Tuning an antibody against the WSC domain of Kremen protein 1

This site on the WSC domain of human Kremen protein 1 poses a mixed chemical problem. Exposed aromatic rings lie among serines, threonines and scattered charges, so an antibody Fv must cover greasy surface while replacing the hydrogen bonds that nearby polar groups would otherwise make with water.

Target sequence: MPGNLGCYKDHGNPPPLTGTSKTSNKLTIQTCISFCRSQRFKFAGMESGYACFCGNNPDYWKYGEAASTECNSVCFGDHTQPCGGDGRIILFDTL

Starting antibody: VH: QITLKESGPTLVKPTQTLTLTCTFSGFSLDTNGHAVSWIRQPPGKALEWLALIFGHRVFPNNPSLKSRLTVTKDTSKNQVVLTMTNMDPVDTATYYCARSGSPEVIDYWGQGTLVTVSS VL: DIQMTQSPSSLSTSVGDRVTITCRASQGIDDELAWYQQKPGKAPKLLIYEASTLQSGVASRFSGSGSGTDFTFTISSLQPEDVATYFCQQYETHPWTFGQGTKLEIK

The two are predicted to dock like this:
Amino acid sequence: MPGNLGCYKDHGNPPPLTGTSKTSNKLTIQTCISFCRSQRFKFAGMESGYACFCGNNPDYWKYGEAASTECNSVCFGDHTQPCGGDGRIILFDTL
Amino acid sequence: QITLKESGPTLVKPTQTLTLTCTFSGFSLDTNGHAVSWIRQPPGKALEWLALIFGHRVFPNNPSLKSRLTVTKDTSKNQVVLTMTNMDPVDTATYYCARSGSPEVIDYWGQGTLVTVSS
Amino acid sequence: DIQMTQSPSSLSTSVGDRVTITCRASQGIDDELAWYQQKPGKAPKLLIYEASTLQSGVASRFSGSGSGTDFTFTISSLQPEDVATYFCQQYETHPWTFGQGTKLEIK
């Protein structure tokens, strides 16, 4: 997918992407990106299939990259898409 | 059967710290989209969402409450704990814990606990 | 934050009457809206989610409609047990916010 920045560990204080968020049973990569873009955030991150996080933190790489297979929980809105995992956030550029 | 129950003190003095425990059963945090919210309702007033916890993420309602709120969990005991510092009489309210799941709507509420903040 | 504004703030009507309550969001929330019933001294009870989907175990006289910013809650024929305060709530984005409530009474 264009704009995929990889899978990262979702830990720390502050965690990655602390701008705004939503949770949705219809979540897809596209809906999370659109939501974050409409709120003027540079990055969108998805976790556990249903959680969408937005933020501008340029240091997302500091949280530690994880294997792409750790971000393969399917999106609740489209079971063909990866929407992160348990404690794993899949990051996208919102452009 | 999904249940939630709030426990803790019902009377606190101004400036004290409030600690409330939500004990729940019939679901787990962290999997399949389940989360716990804290919501309060001052007598005769609208509900105010305070915070949501799922995984390790906490979503405070507004910036003024963010500095006063801590939400933690103990998944082995099925408990979520709200800590709110520097209590003031305006914080007098019934405090609820509640579940939200997939879909992301609050579908089960605890009975609530009235907390009075007064000298 | 998204403000939720309900109308009316209170309503007094007769058993068997049709009741209509409206809720307006300050920005678009698609269909991410829930309606709750709260009886005195009790916790809220979920009636409707996704603007129009009836929660399991809820009587069919309750219904909801709308999308975007304007939403309507209807009781088709008011029953004595429906005396309560009714709230809308958006869950499109955090923080979740509630309407101020509509107190429903029987004359």
């Amino acid at each position: 997918m264009p704009g995929n920045l990889g899978c990262y560990k979702d830990h720390g204080n502050p965690p990655p992407l602390t701008g705004t968020s939503k949770t949705s049973n219809k979540l897809t990569i596209q809906t999370c990106i659109s939501f974050c873009r409409s709120q003027r955030f540079k990055f969108a991150g998805m976790e556990s299939g249903y959680a969408c996080f937005c933020g501008n933190n340029p240091d997302y790489w500091k949280y530690g990259e994880a294997a792409s297979t750790e971000c393969n929980s399917v999106c609740f809105g489209d079971h063909t898409q990866p929407c992160g995992g348990d404690g794993r956030i899949i990051l996208f550029d919102t452009l | 059967q999904i249940t939630l129950k709030e426990s803790g003190p019902t009377l606190v003095k101004p400036t004290q710290t409030l600690t409330l425990t939500c004990t729940f059963s019939g679901f787990s945090l962290d999997t399949n989209g389940h989360a716990v919210s804290w919501i309060r309702q001052p007598p005769g007033k609208a509900l105010e969402w305070l915070a949501l916890i799922f995984g390790h993420r906490v979503f405070p309602n507004n910036p003024s409450l963010k500095s006063r709120l801590t939400v933690t969990k103990d998944t082995s005991k099925n408990q979520v704990v709200l800590t709110m510092t520097n209590m003031d009489p305006v914080d007098t309210a019934t405090y609820y814990c509640a579940r939200s799941g997939s879909p992301e709507v609050i579908d089960y509420w605890g009975q609530g606990t009235l907390v009075t903040v007064s000298s | 934050d998204i403000q939720m504004t309900q109308s009316p703030s209170s309503l007094s009507t007769s058993v068997g009457d049709r009741v209509t309550i409206t809720c307006r969001a300050s920005q678009g929330i698609d269909d991410e809206l829930a309606w709750y019933q709260q009886k005195p001294g009790k916790a809220p009870k979920l009636l409707i989610y996704e603007a129009s989907t009836l929660q399991s175990g809820v009587a069919s006289r309750f219904s909801g409609s709308g999308s975007g910013t304007d939403f309507t809650f209807t009781i088709s024929s008011l029953q004595p047990e429906d005396v309560a305060t009714y709230f809308c709530q958006q869950y499109e984005t955090h923080p979740w916010t509630f309407g101020q409530g509509t107190k429903l009474e029987i004359k």

All structures and binding outcomes here come from computational prediction, not measurement. Numbering runs sequentially along each chain rather than by an antibody scheme. Antibody residues are labelled heavy-chain or light-chain, and numbered residues without a label belong to the target.

The first candidate changes heavy-chain Arg57 to Ile and light-chain Glu92 to Pro. Predicted binding is about the same, so the starting antibody remains the working design. Salt bridges to Asp10 and Lys22 disappear, while the isoleucine rests against Glu47 and Phe53. New packing elsewhere, on Ser48, Phe76 and Asp86, may offset the losses.

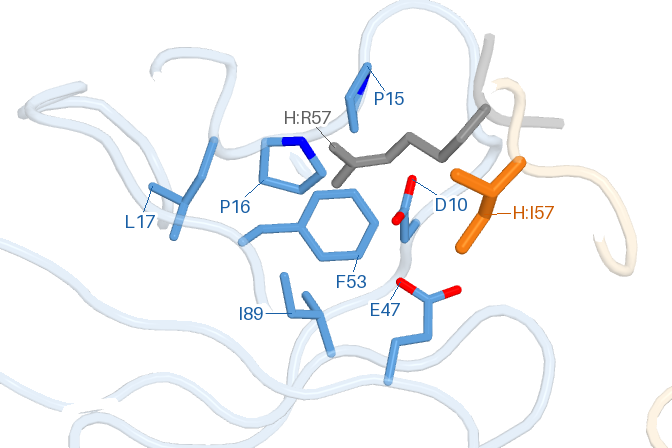
Heavy-chain Arg57 to Ile near Asp10, Glu47 and Phe53, with the old side chain gray, the new one orange and target residues blue. Throughout, dashed lines are the polar contacts of just the one model drawn; the discussion ignores those that don't recur across predictions.

Changing heavy-chain Phe59 to Ile and heavy-chain Glu104 to Gln improves the modelled interface greatly, and both mutations enter the working design. In CDR-H3, the glutamate packs only against Ser24, whereas glutamine lies along Thr23, Ser24 and Asn25 and hydrogen bonds to Thr23. A neutral amide plausibly suits this uncharged polar stretch better than a carboxylate. The isoleucine largely withdraws from Ser21 and Phe53, and the two contributions cannot be separated.

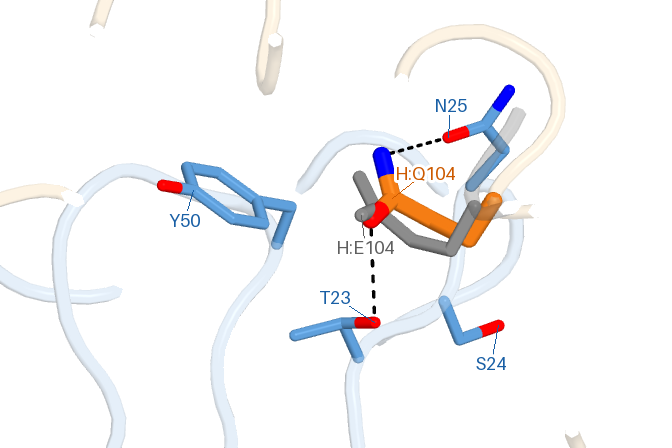
Heavy-chain Glu104 to Gln beside Thr23, Ser24 and Asn25.

The next candidate, heavy-chain His34 to Asn with light-chain Glu92 to Phe, is predicted to bind more tightly, and both are kept. The CDR-L3 phenylalanine trades a salt bridge with Lys22 for packing against Phe35 on the target helix, and light-chain Glu32 takes over the lysine. The asparagine only grazes Tyr50. Covering a ring while keeping the charge paired may explain the gain, though neither mutation is tested alone.

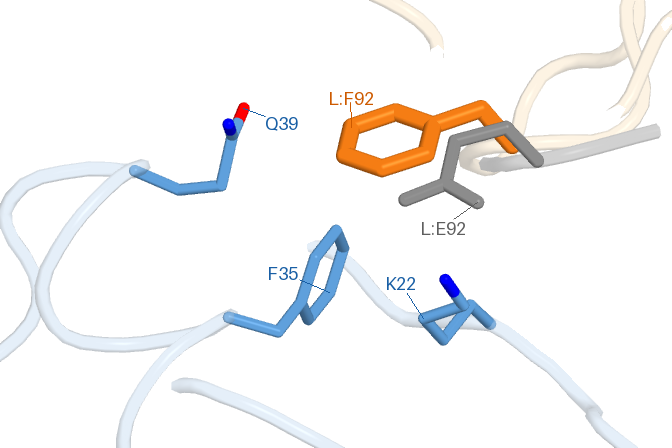
Light-chain Glu92 to Phe near Lys22, Phe35 and Gln39.

With heavy-chain Arg57 to Lys and light-chain His94 to Leu, predicted binding holds level, and neither is adopted. Lysine preserves the Asp10 salt bridge but loses Pro15 and Pro16. Leucine keeps the backbone pairing with Ser21 while giving up the histidine's other hydrogen bonds. Fresh contacts from heavy-chain Asn32 to Ser48, Tyr50 and Phe76 may compensate.

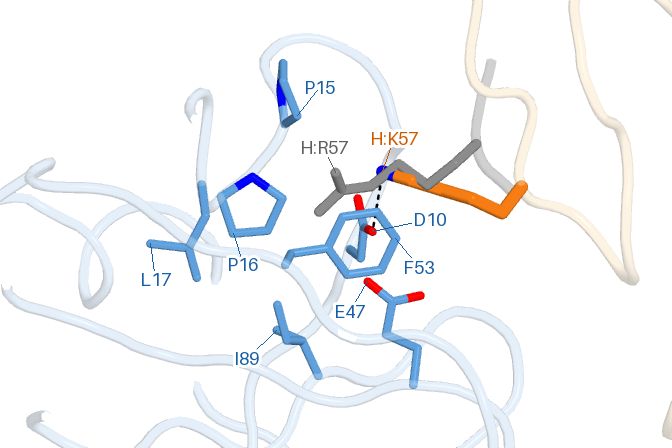
Heavy-chain Arg57 to Lys among Asp10, Pro15, Pro16 and Phe53.

Mutating heavy-chain Asn32 to Pro improves the modelled interface slightly, and the proline is carried forward. In the working design this CDR-H1 asparagine only brushes Phe76, while proline sits against Tyr50. A compact nonpolar ring meeting an aromatic side chain is a reasonable source of a small gain.

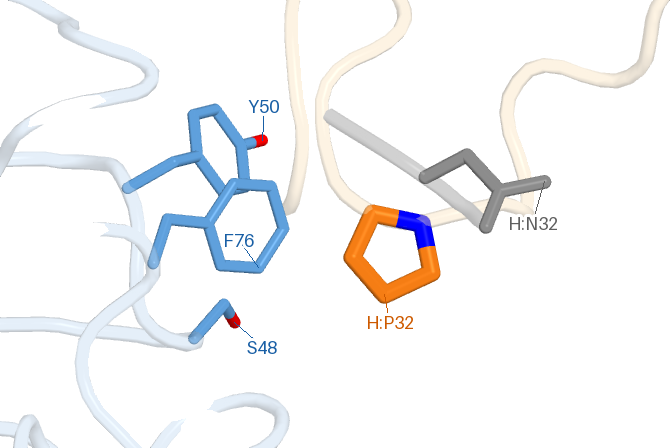
Heavy-chain Asn32 to Pro beside Ser48, Tyr50 and Phe76.

A candidate combining light-chain Thr93 to Tyr and light-chain His94 to Asp is predicted to bind far more weakly and is set aside. Tyrosine still meets Phe35, and aspartate still hydrogen bonds to Ser21, but the bonds to Thr20 and the Ser21 backbone are gone. CDR-L3 appears to lose its alignment with this target strand.

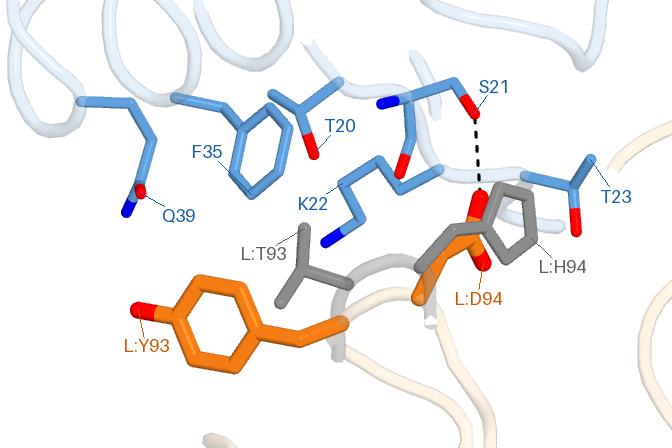
Light-chain Thr93 to Tyr and light-chain His94 to Asp near Thr20, Ser21 and Phe35.

Taking heavy-chain Pro32 to Ile and light-chain Thr93 to Ile makes no clear difference to predicted binding, so the working design stands. The heavy-chain isoleucine reaches Ser48 and Phe76 as well as Tyr50. The light-chain one keeps Phe35 and adds Gln39, but sheds the threonine's hydrogen bonds to Thr20 and Ser21. Added packing may balance lost polar contacts.

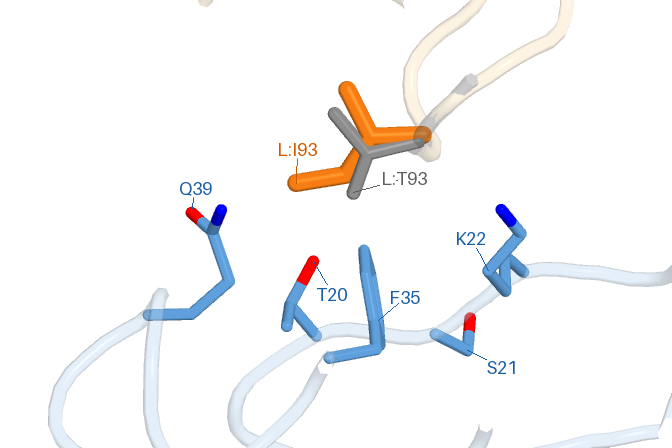
Light-chain Thr93 to Ile with Thr20, Ser21, Phe35 and Gln39.

When heavy-chain Arg57 to Trp accompanies heavy-chain Gln104 to Ser, the modelled interface deteriorates, and both are dropped. Tryptophan spreads across Gly12, Pro15, Pro16 and their neighbours but cannot pair with the charge of Asp10. Serine bonds to the Thr23 backbone, without the glutamine's packing or its bond to Asn25. Either loss could outweigh the larger ring's coverage.

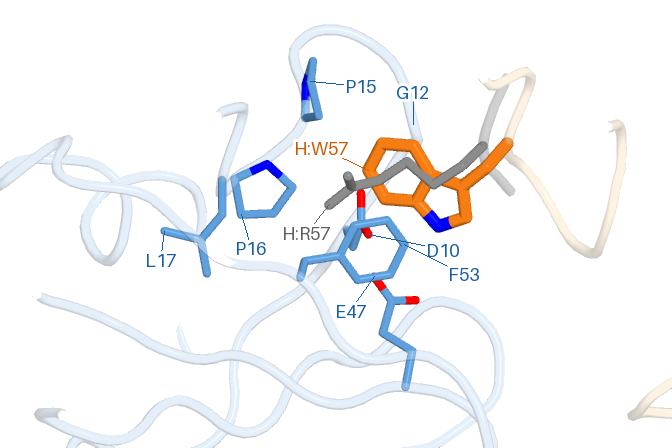
Heavy-chain Arg57 to Trp near Asp10, Gly12, Pro15 and Phe53.

Heavy-chain His56 to Lys with heavy-chain Gln104 to His leaves predicted binding essentially unchanged, and neither is retained. Lysine stays against Asp86 and Gly87. The new histidine replaces hydrogen bonds to Thr23 and Asn25 with broader packing that extends to Tyr50, perhaps an even exchange.

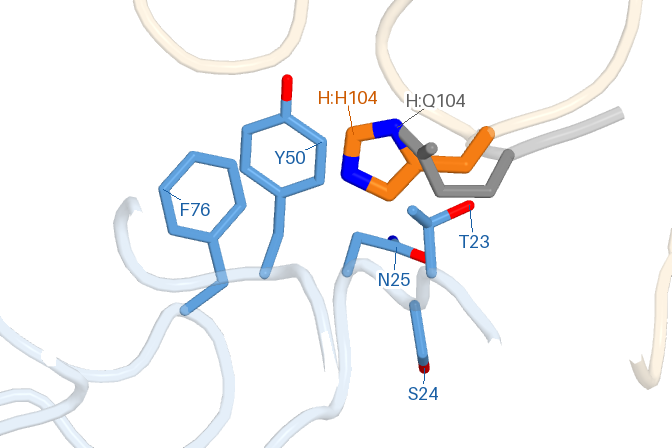
Heavy-chain Gln104 to His beside Thr23, Ser24, Asn25 and Tyr50.

On its own, heavy-chain Arg57 to Leu gives a candidate predicted to bind slightly more weakly, so arginine stays. Leucine contacts Glu47 and Phe53 but forfeits the Asp10 salt bridge and the bond to the Pro16 backbone. The small penalty suggests that nonpolar packing recovers much of what those interactions provide.

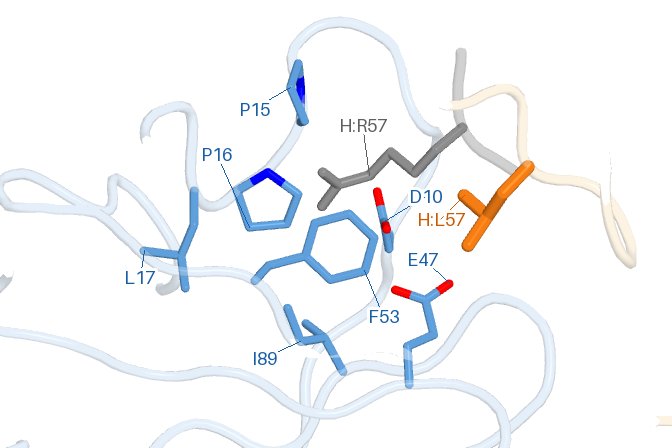
Heavy-chain Arg57 to Leu among Asp10, Pro16, Glu47 and Phe53.

After mutating heavy-chain Pro103 to Asp, the modelled interface is comparable, and proline remains. Aspartate turns a marginal contact with Asn25 into a hydrogen bond, but heavy-chain Ser102 and heavy-chain Gln104 lose theirs to the same residue. Asn25 seems simply to change partners.

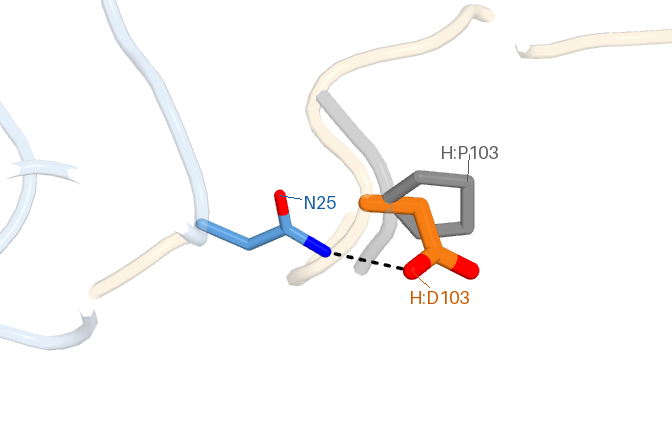
Heavy-chain Pro103 to Asp next to Asn25.

The candidate with heavy-chain Pro32 to Ile and heavy-chain His56 to Thr is predicted to bind more weakly and is not kept. Isoleucine adds Phe76 to the Tyr50 contact, while threonine loses the Asp86 hydrogen bond and scarcely reaches Asp86 or Gly87. Since the same isoleucine is tolerated in another pairing, threonine is the likelier cause.

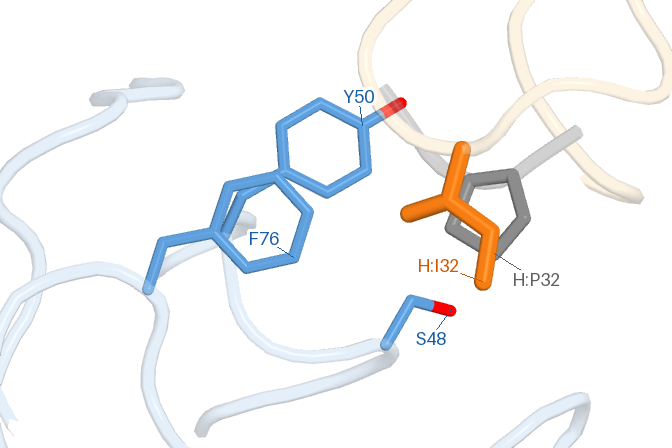
Heavy-chain Pro32 to Ile near Ser48, Tyr50 and Phe76.

Changing heavy-chain Phe54 to Tyr makes the modelled interface deteriorate, so phenylalanine is retained. This CDR-H2 ring lies against Thr23, Tyr50 and Phe53. Tyrosine keeps Tyr50 and picks up Ala51 but leaves the other two. Its hydroxyl finds no hydrogen bond on the target and probably displaces the ring.

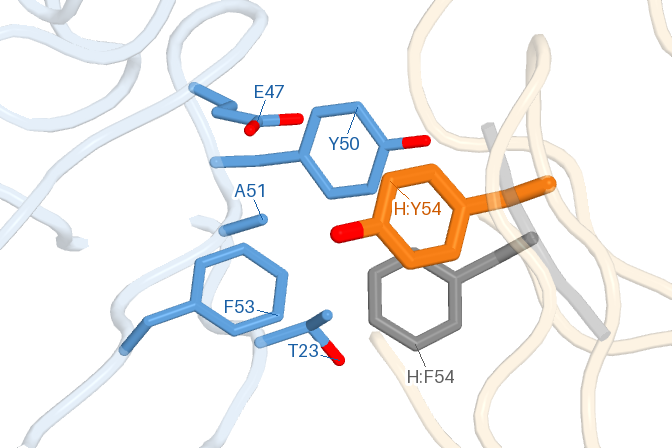
Heavy-chain Phe54 to Tyr among Thr23, Tyr50, Ala51 and Phe53.

Heavy-chain Pro32 to Tyr together with heavy-chain Pro103 to Tyr is predicted to bind about as well as the working design, which stays in place. The first tyrosine packs widely around Tyr50 and hydrogen bonds to Ser73 and the Asp86 backbone, while the second hardly engages Asn25. Hydrogen bonds lost elsewhere, to Asn25 and Thr20, may cancel the additions.

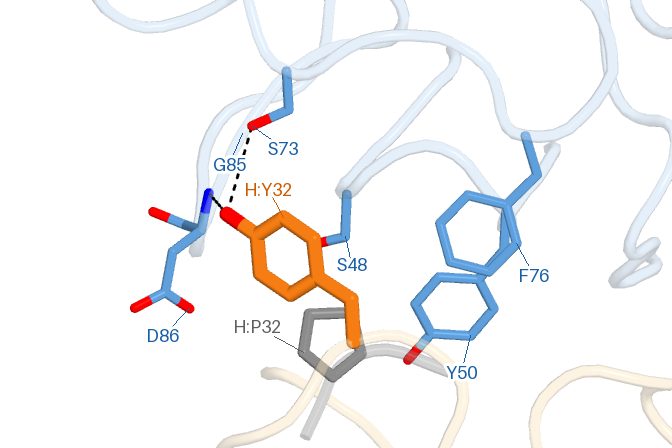
Heavy-chain Pro32 to Tyr with Tyr50, Ser73, Phe76 and Asp86.

Pairing heavy-chain His56 to Ser with light-chain Asp31 to Asn has little effect on predicted binding, and neither goes forward. Serine loses the histidine's packing but hydrogen bonds to Asp86 through both side chain and backbone, which may be enough. The light-chain position has no lasting target contact with either residue.

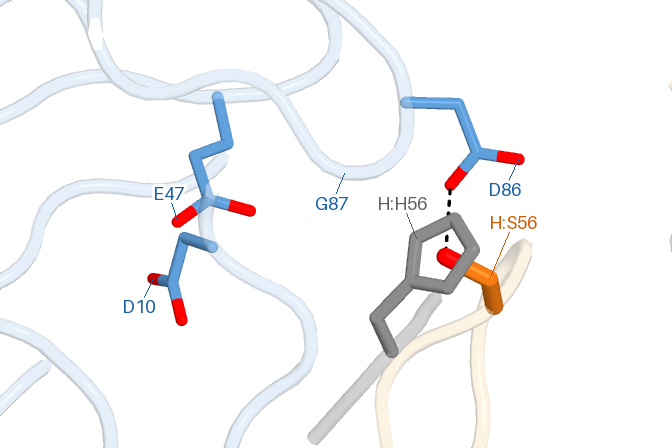
Heavy-chain His56 to Ser near Asp10, Asp86 and Gly87.

With heavy-chain Asn34 to Leu and light-chain Gln27 to His, the modelled interface deteriorates, and the pair is discarded. Leucine skims Tyr50 just as asparagine does, and histidine loses only a faint touch on Gln39. These contacts do not explain the result.

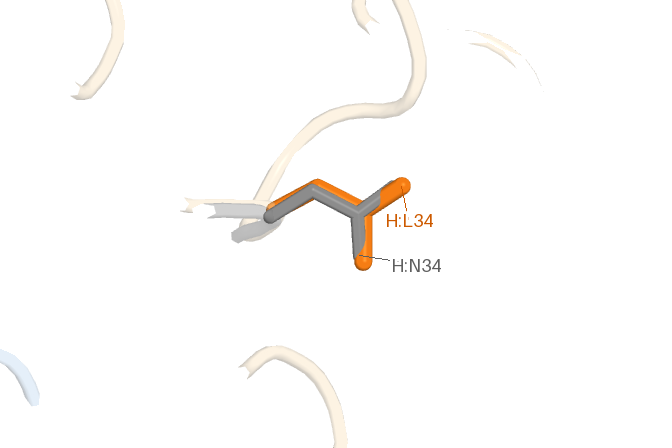
Heavy-chain Asn34 to Leu, with no target residue close enough to draw.

A candidate carrying only light-chain His94 to Phe is predicted to bind far more weakly, so histidine stays. Phenylalanine keeps the backbone pairing with Ser21 and extends its packing to Thr23, but the other bonds to Thr20 and Ser21 vanish. CDR-H3 side chains also lose their bonds to Thr23 and Asn25. Because leucine is tolerated here in one pairing, the bulky ring may be disturbing its neighbours in addition to removing polarity.

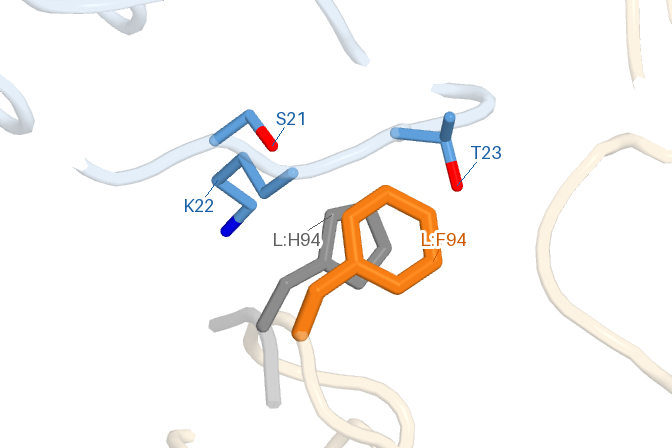
Light-chain His94 to Phe beside Ser21, Lys22 and Thr23.

Combining light-chain Thr93 to His with light-chain His94 to Leu weakens predicted binding, leaving the working design unchanged. Contact with Phe35 and the leucine's backbone bonds survive, but the side-chain hydrogen bonds to Thr20 and Ser21 do not. Losing them at both positions seems harder to absorb than the earlier aliphatic replacement at either one.

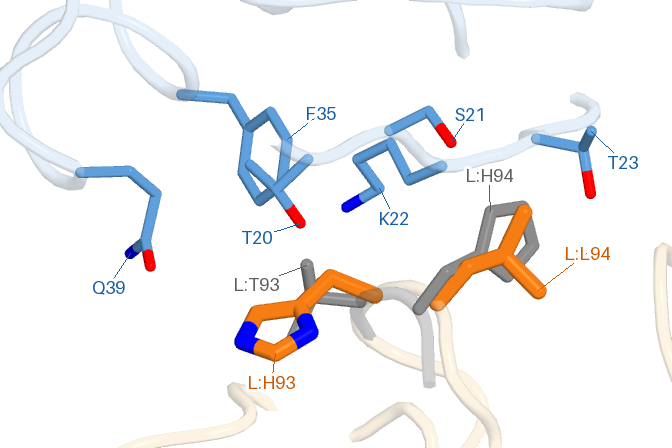
Light-chain Thr93 to His and light-chain His94 to Leu near Thr20, Ser21 and Phe35.

The best design overall carries heavy-chain Asn32 to Pro, heavy-chain His34 to Asn, heavy-chain Phe59 to Ile, heavy-chain Glu104 to Gln and light-chain Glu92 to Phe. It is predicted to bind far more tightly than the start, and its interface is modelled with confidence.

Final antibody: VH: QITLKESGPTLVKPTQTLTLTCTFSGFSLDTPGNAVSWIRQPPGKALEWLALIFGHRVIPNNPSLKSRLTVTKDTSKNQVVLTMTNMDPVDTATYYCARSGSPQVIDYWGQGTLVTVSS VL: DIQMTQSPSSLSTSVGDRVTITCRASQGIDDELAWYQQKPGKAPKLLIYEASTLQSGVASRFSGSGSGTDFTFTISSLQPEDVATYFCQQYFTHPWTFGQGTKLEIK

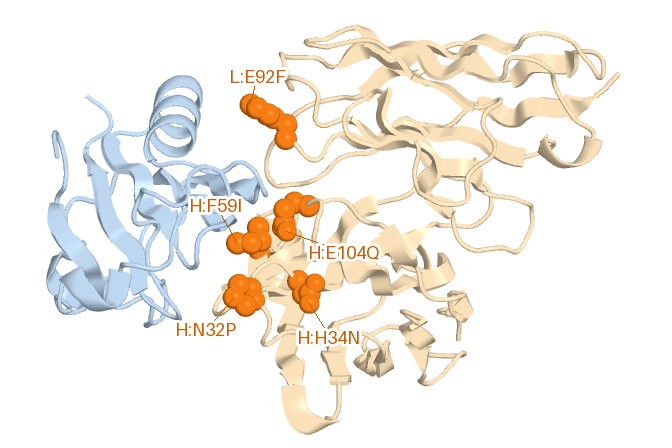
The whole final complex, with the target pale blue, the antibody pale orange and side chains that differ from the start as orange spheres.

The predictions favor a binder that follows the target from Thr20 to Asn25 with hydrogen bonds, supplied by light-chain Thr93, light-chain His94, heavy-chain Ser102 and a neutral polar residue with some reach, such as heavy-chain Gln104. On either side they favor nonpolar cover for the target's rings: light-chain Phe92 on Phe35, heavy-chain Pro32 on Tyr50, and heavy-chain Phe54 against Tyr50 and Phe53. The charges are met by light-chain Glu32 at Lys22, a hydrogen-bonding residue such as heavy-chain His56 at Asp86 and, as a mild preference, heavy-chain Arg57 at Asp10.

They disfavor phenylalanine in place of light-chain His94, replacing that histidine and its neighbouring threonine together, and adding a hydroxyl to heavy-chain Phe54. Larger side chains that merely touch more surface bring no predicted gain here when existing hydrogen bonds are lost along the way.